# Fitting a minibinder to a META domain-containing protein

How can a small protein grip a surface that mixes glycine-rich strands with long, charged arginines? Glycine offers little but backbone, while arginine combines a hydrocarbon stem with a positive tip that is costly to bury. This is the problem posed by a site on a META domain-containing protein from Paracoccaceae.

Target sequence: MTLRLAALAFALATLALPARADLAGEVPQVLRLQWSLAEVDGQPAGYPATFSLGDDGRISGQAPCNRYFGGVDGTLPDFRPTGLGATRMACDQLAQEQAYLTLLQGADRLTWSDCELHISGAGHFLVFRRPLD

Starting minibinder, 64 residues: EPEYDFEIEISPFESDGDDYYYVLIRLYDGDDEIEAAAAYLKDGDDLYYNIEEFKEELLELAEQ

All structures and binding effects described here come from computation, and none has been measured. Each variant is made from the best design so far, called the reference, and judged against it. Mutations carry forward only when a variant becomes the new reference.

## The binder's helix and third strand

What happens when binder Tyr40 changes to Phe and Tyr49 to Trp?

Result: The predicted effect is negative. In the reference, Tyr40 on the third strand grazes target Leu84, and Tyr49 on the helix rests against target Arg58. The mutations remove both hydroxyls and enlarge one ring. The variant cannot be placed reliably on the target, and neither mutation can be singled out as the cause.

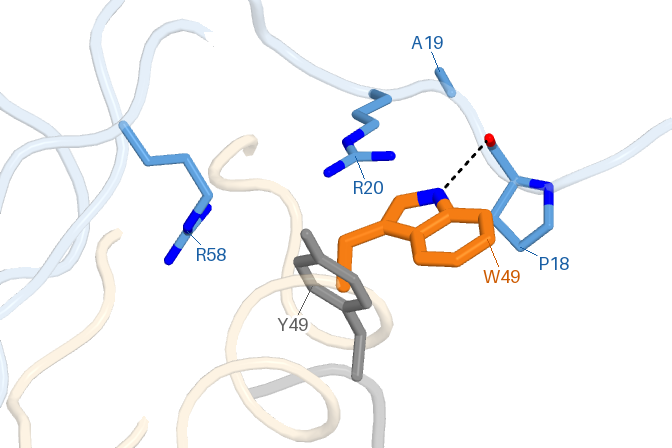
Binder Tyr49 to Trp, with the old side chain gray, the new one orange, and target Pro18, Ala19, Arg20 and Arg58 blue. Dashes in these pictures mark polar contacts in a single prediction; the text goes by what most predictions agree on, which may be fewer bonds.

How does the third strand respond to Ala37 to Gln?

Result: This mutation has a negative predicted effect. Ala37 touches target Phe69, whereas the variant has no dependable docked arrangement. A polar amide may be poorly suited beside that aromatic ring.

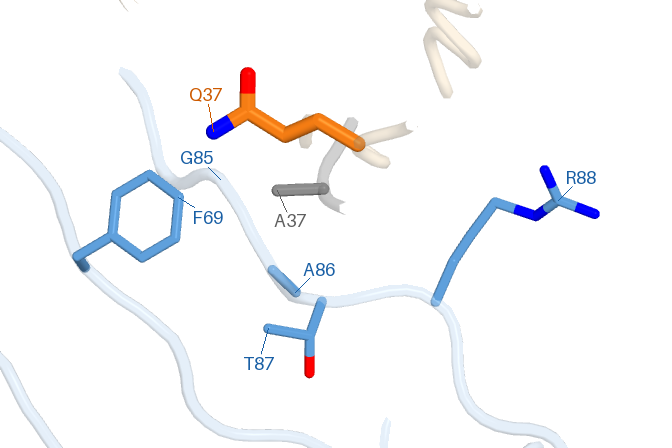
Binder Ala37 to Gln, with target Phe69 and Gly85 through Arg88.

What does Glu57 to Met do on the binder's helix?

Result: The predicted effect is strongly negative. Glu57 lies against target Phe69, which might seem a natural partner for methionine, yet the variant's placement becomes uncertain. The contacts do not explain this, although an acidic residue may suit such an arginine-rich site.

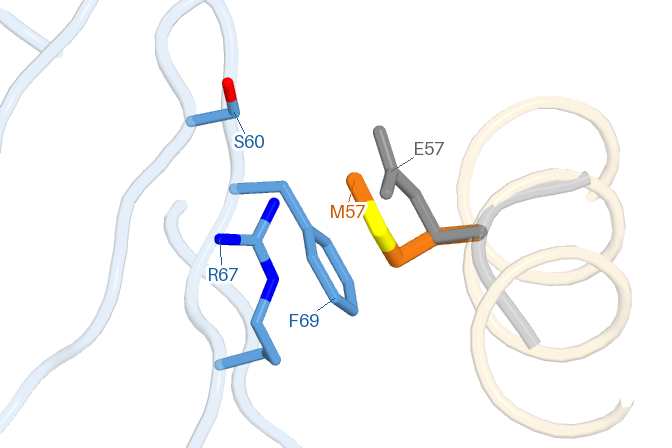
Binder Glu57 to Met, laid onto the earlier design's pose, with target Ser60, Arg67 and Phe69.

What if the helix takes Glu53 to Ile and Phe54 to Leu together?

Result: For this pair, the predicted effect is strongly negative. Glu53 forms a salt bridge with target Arg58, though it also sits near the like-charged target Asp56. Phe54 covers target Phe69 and Gly85. With both the charge and the ring removed, no trustworthy complex emerges, and either loss could be responsible.

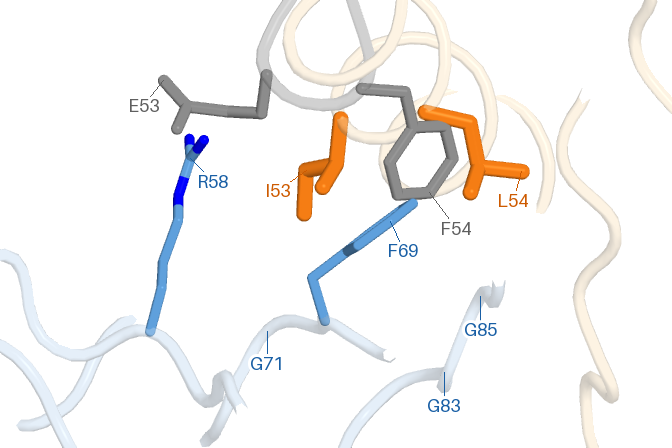
Binder Glu53 to Ile and Phe54 to Leu, with target Arg58, Phe69, Gly71, Gly83 and Gly85.

## The helix face near target Arg58

How does binder Glu53 to Met fare alone?

Result: The predicted effect is positive, and Met53 enters the reference. It lies against target Arg58 and Gly70, and the like-charge pairing with target Asp56 is gone. The binder shifts, and its Glu56 takes over the salt bridge to Arg58, while its Ala36 loses a backbone hydrogen bond to target Arg88. The gain plausibly comes from added packing and less repulsion, with the arginine still paired.

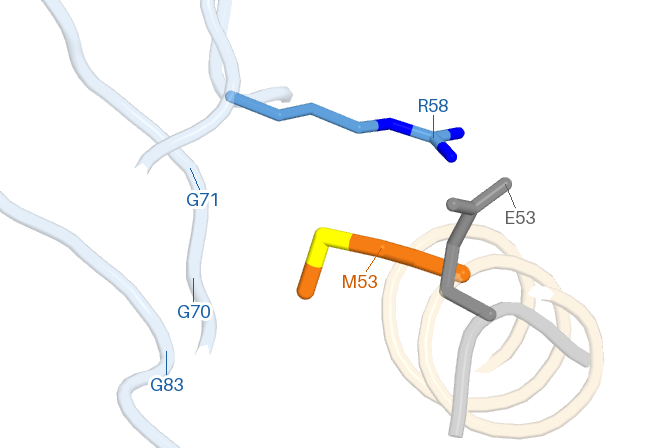
Binder Glu53 to Met, with target Arg58, Gly70, Gly71 and Gly83.

What follows from binder Phe54 to Val with Glu56 to Asn?

Result: The predicted effect is negative, and by a wide margin. Valine has much less surface than phenylalanine to offer target Phe69 and Gly85, and neutral asparagine cannot keep the salt bridge to target Arg58. Both changes may matter, but the variant's position is too uncertain to reveal new contacts.

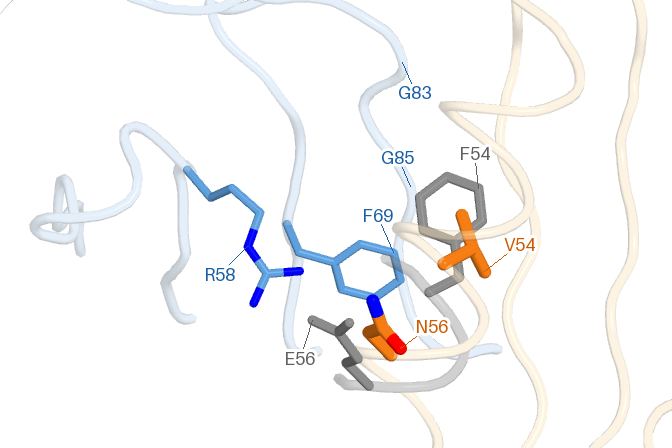
Binder Phe54 to Val and Glu56 to Asn, with target Arg58, Phe69, Gly83 and Gly85.

What about binder Met53 to Thr?

Result: Here the predicted effect is negative. The binder moves, and Thr53 keeps the contact with target Arg58 but not with Gly70. A short, branched side chain probably lacks methionine's reach, and it is also generally less comfortable in a helix.

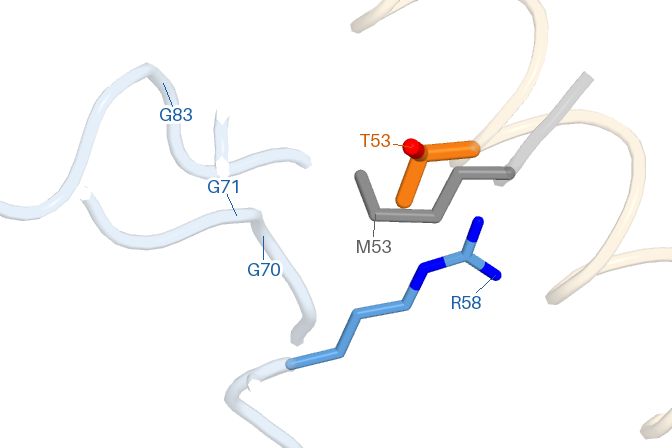
Binder Met53 to Thr, with target Arg58, Gly70, Gly71 and Gly83.

## The third strand and the helix beside it

What does Leu41 to Phe do on the binder's third strand?

Result: Its predicted effect is strongly negative. Both side chains meet target Gly83, so the contacts alone give no explanation. The binder does shift, perhaps to accommodate the larger, rigid ring.

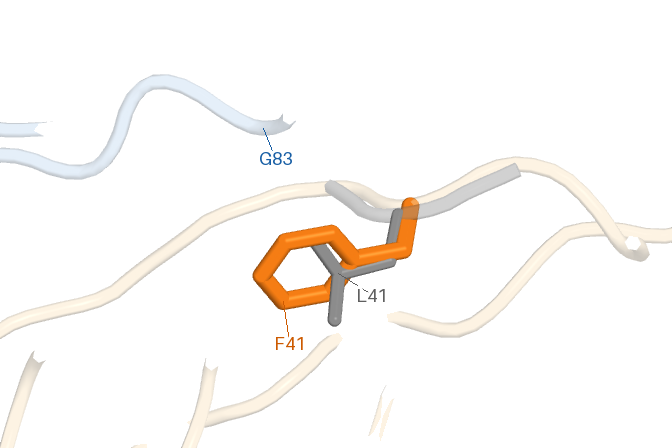
Binder Leu41 to Phe, with the old binder laid onto the new pose beside target Gly83.

How does Tyr49 to Ile on the helix compare?

Result: The predicted effect is about neutral, and the reference keeps tyrosine. Tyr49, which in this reference leans on target Arg20, gives way to an isoleucine with no consistent target contact. As the binder shifts, its Asn50 hydrogen-bonds to target Thr82. Binder Asp46 also touches Thr82 but approaches the like-charged target Asp73. These gains and losses may cancel.

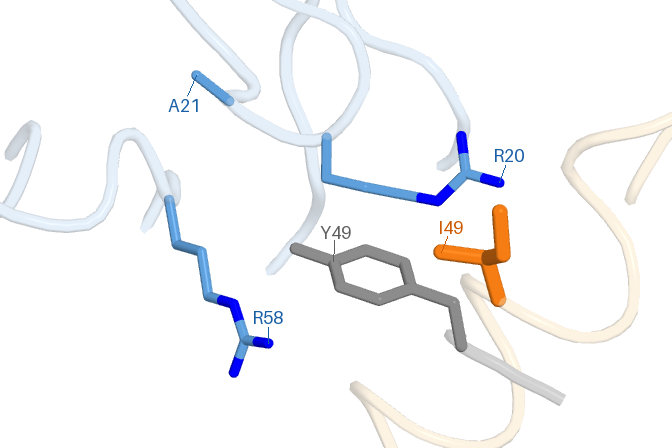
Binder Tyr49 to Ile, with target Arg20, Ala21 and Arg58.

What happens with binder Ala38 to Phe and Glu57 to Tyr?

Result: Together they have a negative predicted effect. Phe38 keeps the backbone hydrogen bond to target Ala86 and the contact with Arg88, and adds Thr87. Tyr57 still meets target Phe69. In the shifted complex, binder Glu33 forms a salt bridge with target Arg88, while binder Asp46 pairs with target Arg80 and touches Thr82. These extra contacts do not account for the decline, a reminder that more contact need not mean a better design.

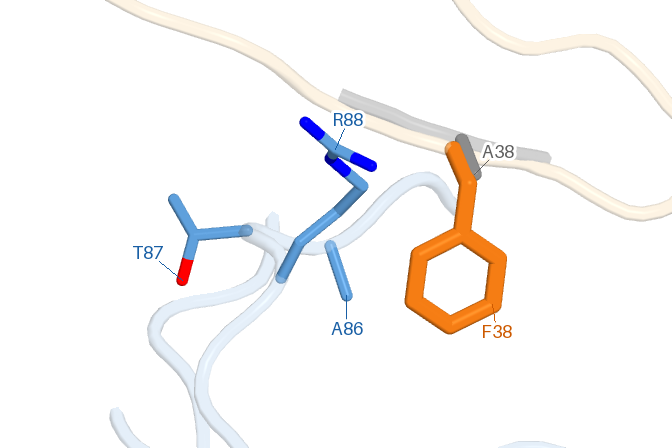
Binder Ala38 to Phe, with the old binder laid onto the new pose beside target Ala86, Thr87 and Arg88.

How does the third strand take Ala39 to Leu?

Result: The predicted effect is negative. Ala39 only skims target Leu84 and Gly85, and leucine adds merely a light touch on Gly83. The binder shifts and regains the backbone bond from its Ala36 to target Arg88. However, binder Ala37, Leu41 and Met53 lose their respective contacts with target Phe69, Gly83 and Gly70. The added bulk seems to unseat its neighbors.

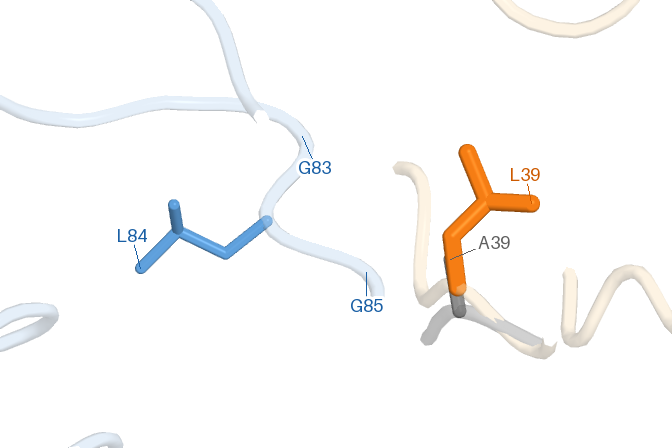
Binder Ala39 to Leu, with target Gly83, Leu84 and Gly85.

What comes of Phe54 to Trp on the helix?

Result: The predicted effect is positive, making this variant the reference. Trp54 stays against target Phe69, meets Gly83 in place of Gly85, and hydrogen-bonds to the Gly83 backbone. Elsewhere, binder Leu41 leaves Gly83, and binder Asp45 gains a salt bridge to target Arg80. Tryptophan's broad ring and NH donor plausibly suit a surface where glycines leave the backbone accessible.

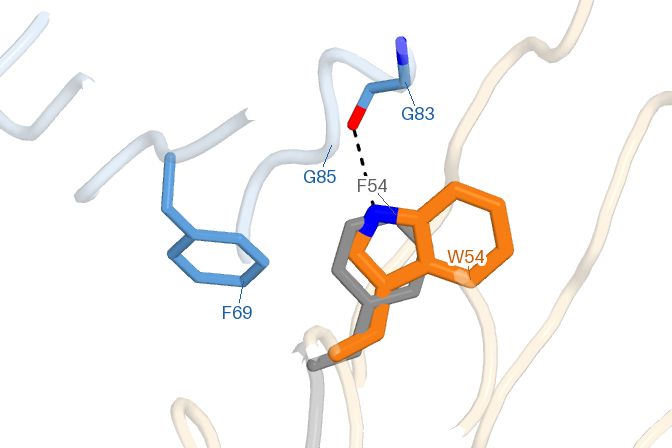
Binder Phe54 to Trp, with target Phe69, Gly83 and Gly85.

## Acidic residues of the loop and helix

What does Asp45 to Met do in the binder's loop?

Result: A strongly negative effect is predicted. Met45 touches target Thr82 instead of pairing with Arg80, and binder Trp54 loses its hydrogen bond to target Gly83. The new packing appears to be a poor trade for the salt bridge.

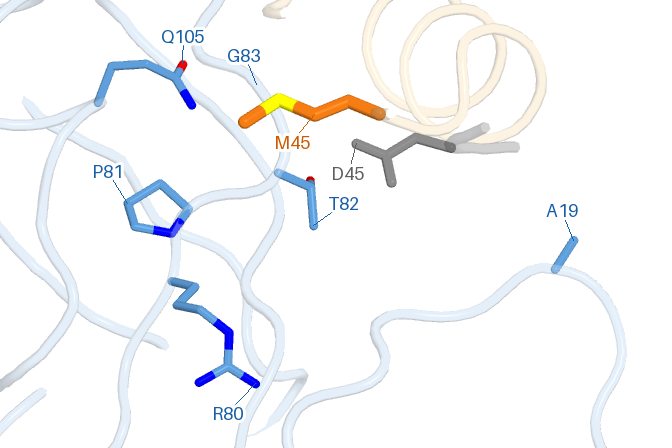
Binder Asp45 to Met, with target Ala19, Arg80, Pro81, Thr82, Gly83 and Gln105.

What if the loop mutation is Asp45 to Gly?

Result: The predicted effect is again strongly negative. Gly45 gives up the bridge to target Arg80 and just brushes target Ala19. Binder Trp54 gains contact with target Gly85 but loses its bond to Gly83, and binder Ala36 parts from target Arg88. Since both a long and a minimal replacement fare badly, the missing charge is the likeliest shared cause.

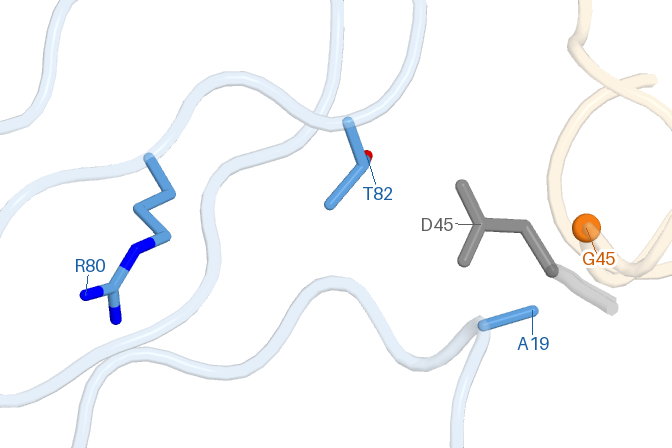
Binder Asp45 to Gly, with target Ala19, Arg80 and Thr82.

How does the helix respond to Glu56 to Ala?

Result: The mutation has a large negative predicted effect. Glu56 pairs with target Arg58, whereas alanine makes no lasting target contact. The bridge between binder Asp45 and target Arg80 disappears too, suggesting that Glu56 helps seat more of this reference than its immediate surroundings.

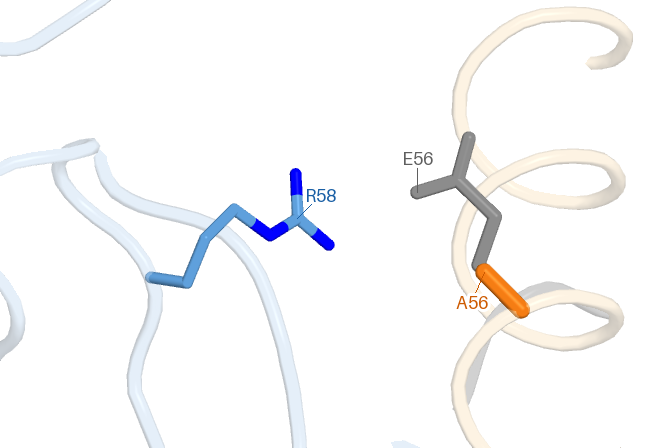
Binder Glu56 to Ala, with target Arg58.

## Around target Phe69

What happens when binder Ala37 to Leu accompanies Glu57 to Asp?

Result: The predicted effect is positive, and both mutations carry forward. Position 37 trades target Phe69 for Gly85 and Ala86, while Asp57 keeps both its charge and its Phe69 contact. As the binder shifts, its Trp54 leaves target Gly83 and hydrogen-bonds to the Phe69 backbone instead. Binder Asn50 gains a hydrogen bond to target Arg58, binder Asp45 touches target Thr82, and binder Met53 loses target Gly70. Leucine may cover the small target residues better, but neither mutation is tested alone, so the credit belongs to the pair.

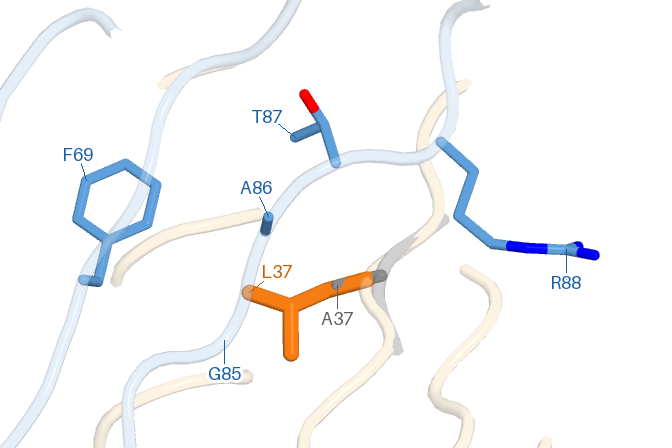
Binder Ala37 to Leu, with the old binder laid onto the new pose beside target Phe69 and Gly85 through Arg88.

## The whole interface

This last variant is the best overall, carrying Ala37 to Leu, Glu53 to Met, Phe54 to Trp and Glu57 to Asp. Relative to the start, the predicted effect is strongly positive, and the interface is modelled with confidence.

Final sequence: EPEYDFEIEISPFESDGDDYYYVLIRLYDGDDEIEALAAYLKDGDDLYYNIEMWKEDLLELAEQ

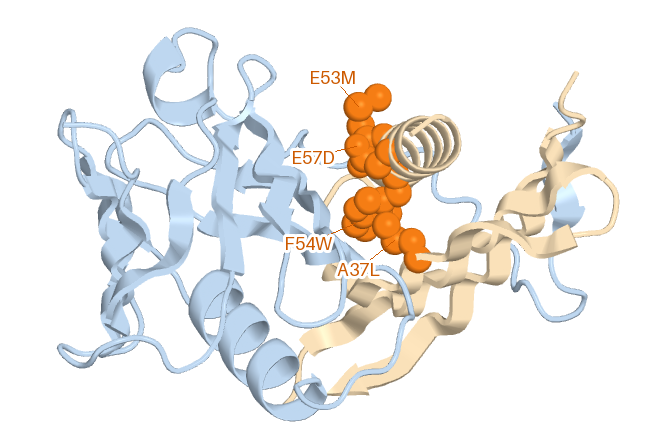
The final complex, with the target pale blue, the binder pale orange, and side chains that differ from the start as orange spheres.

What does this target want from a binder? The predictions favor backbone pairing supported by well-fitted side chains. Binder Ala38 hydrogen-bonds to the backbone of target Ala86. In the final model, binder Phe6 and Ile8 also pair with the backbone at the target's N-terminus, although no variant tests them.

On the helix, the predictions favor flexible, nonpolar methionine at 53 against target Arg58, and tryptophan at 54, which both covers target Phe69 and bonds to the backbone. Leucine at strand position 37 is favored in combination with aspartate at 57.

They also favor acidic residues around this core, at binder position 45 facing target Arg80 and at 56 and 57. Each suffers a large predicted loss when it alone is made neutral, though the salt bridge from Glu56 is not evident in the final model.

The changes to avoid, according to these predictions, are removing those charges, adding bulk at binder positions 39 or 41, and placing glutamine at 37 or threonine at 53. Smaller aliphatic residues at 54 also look unfavorable, but that evidence comes only from paired mutations.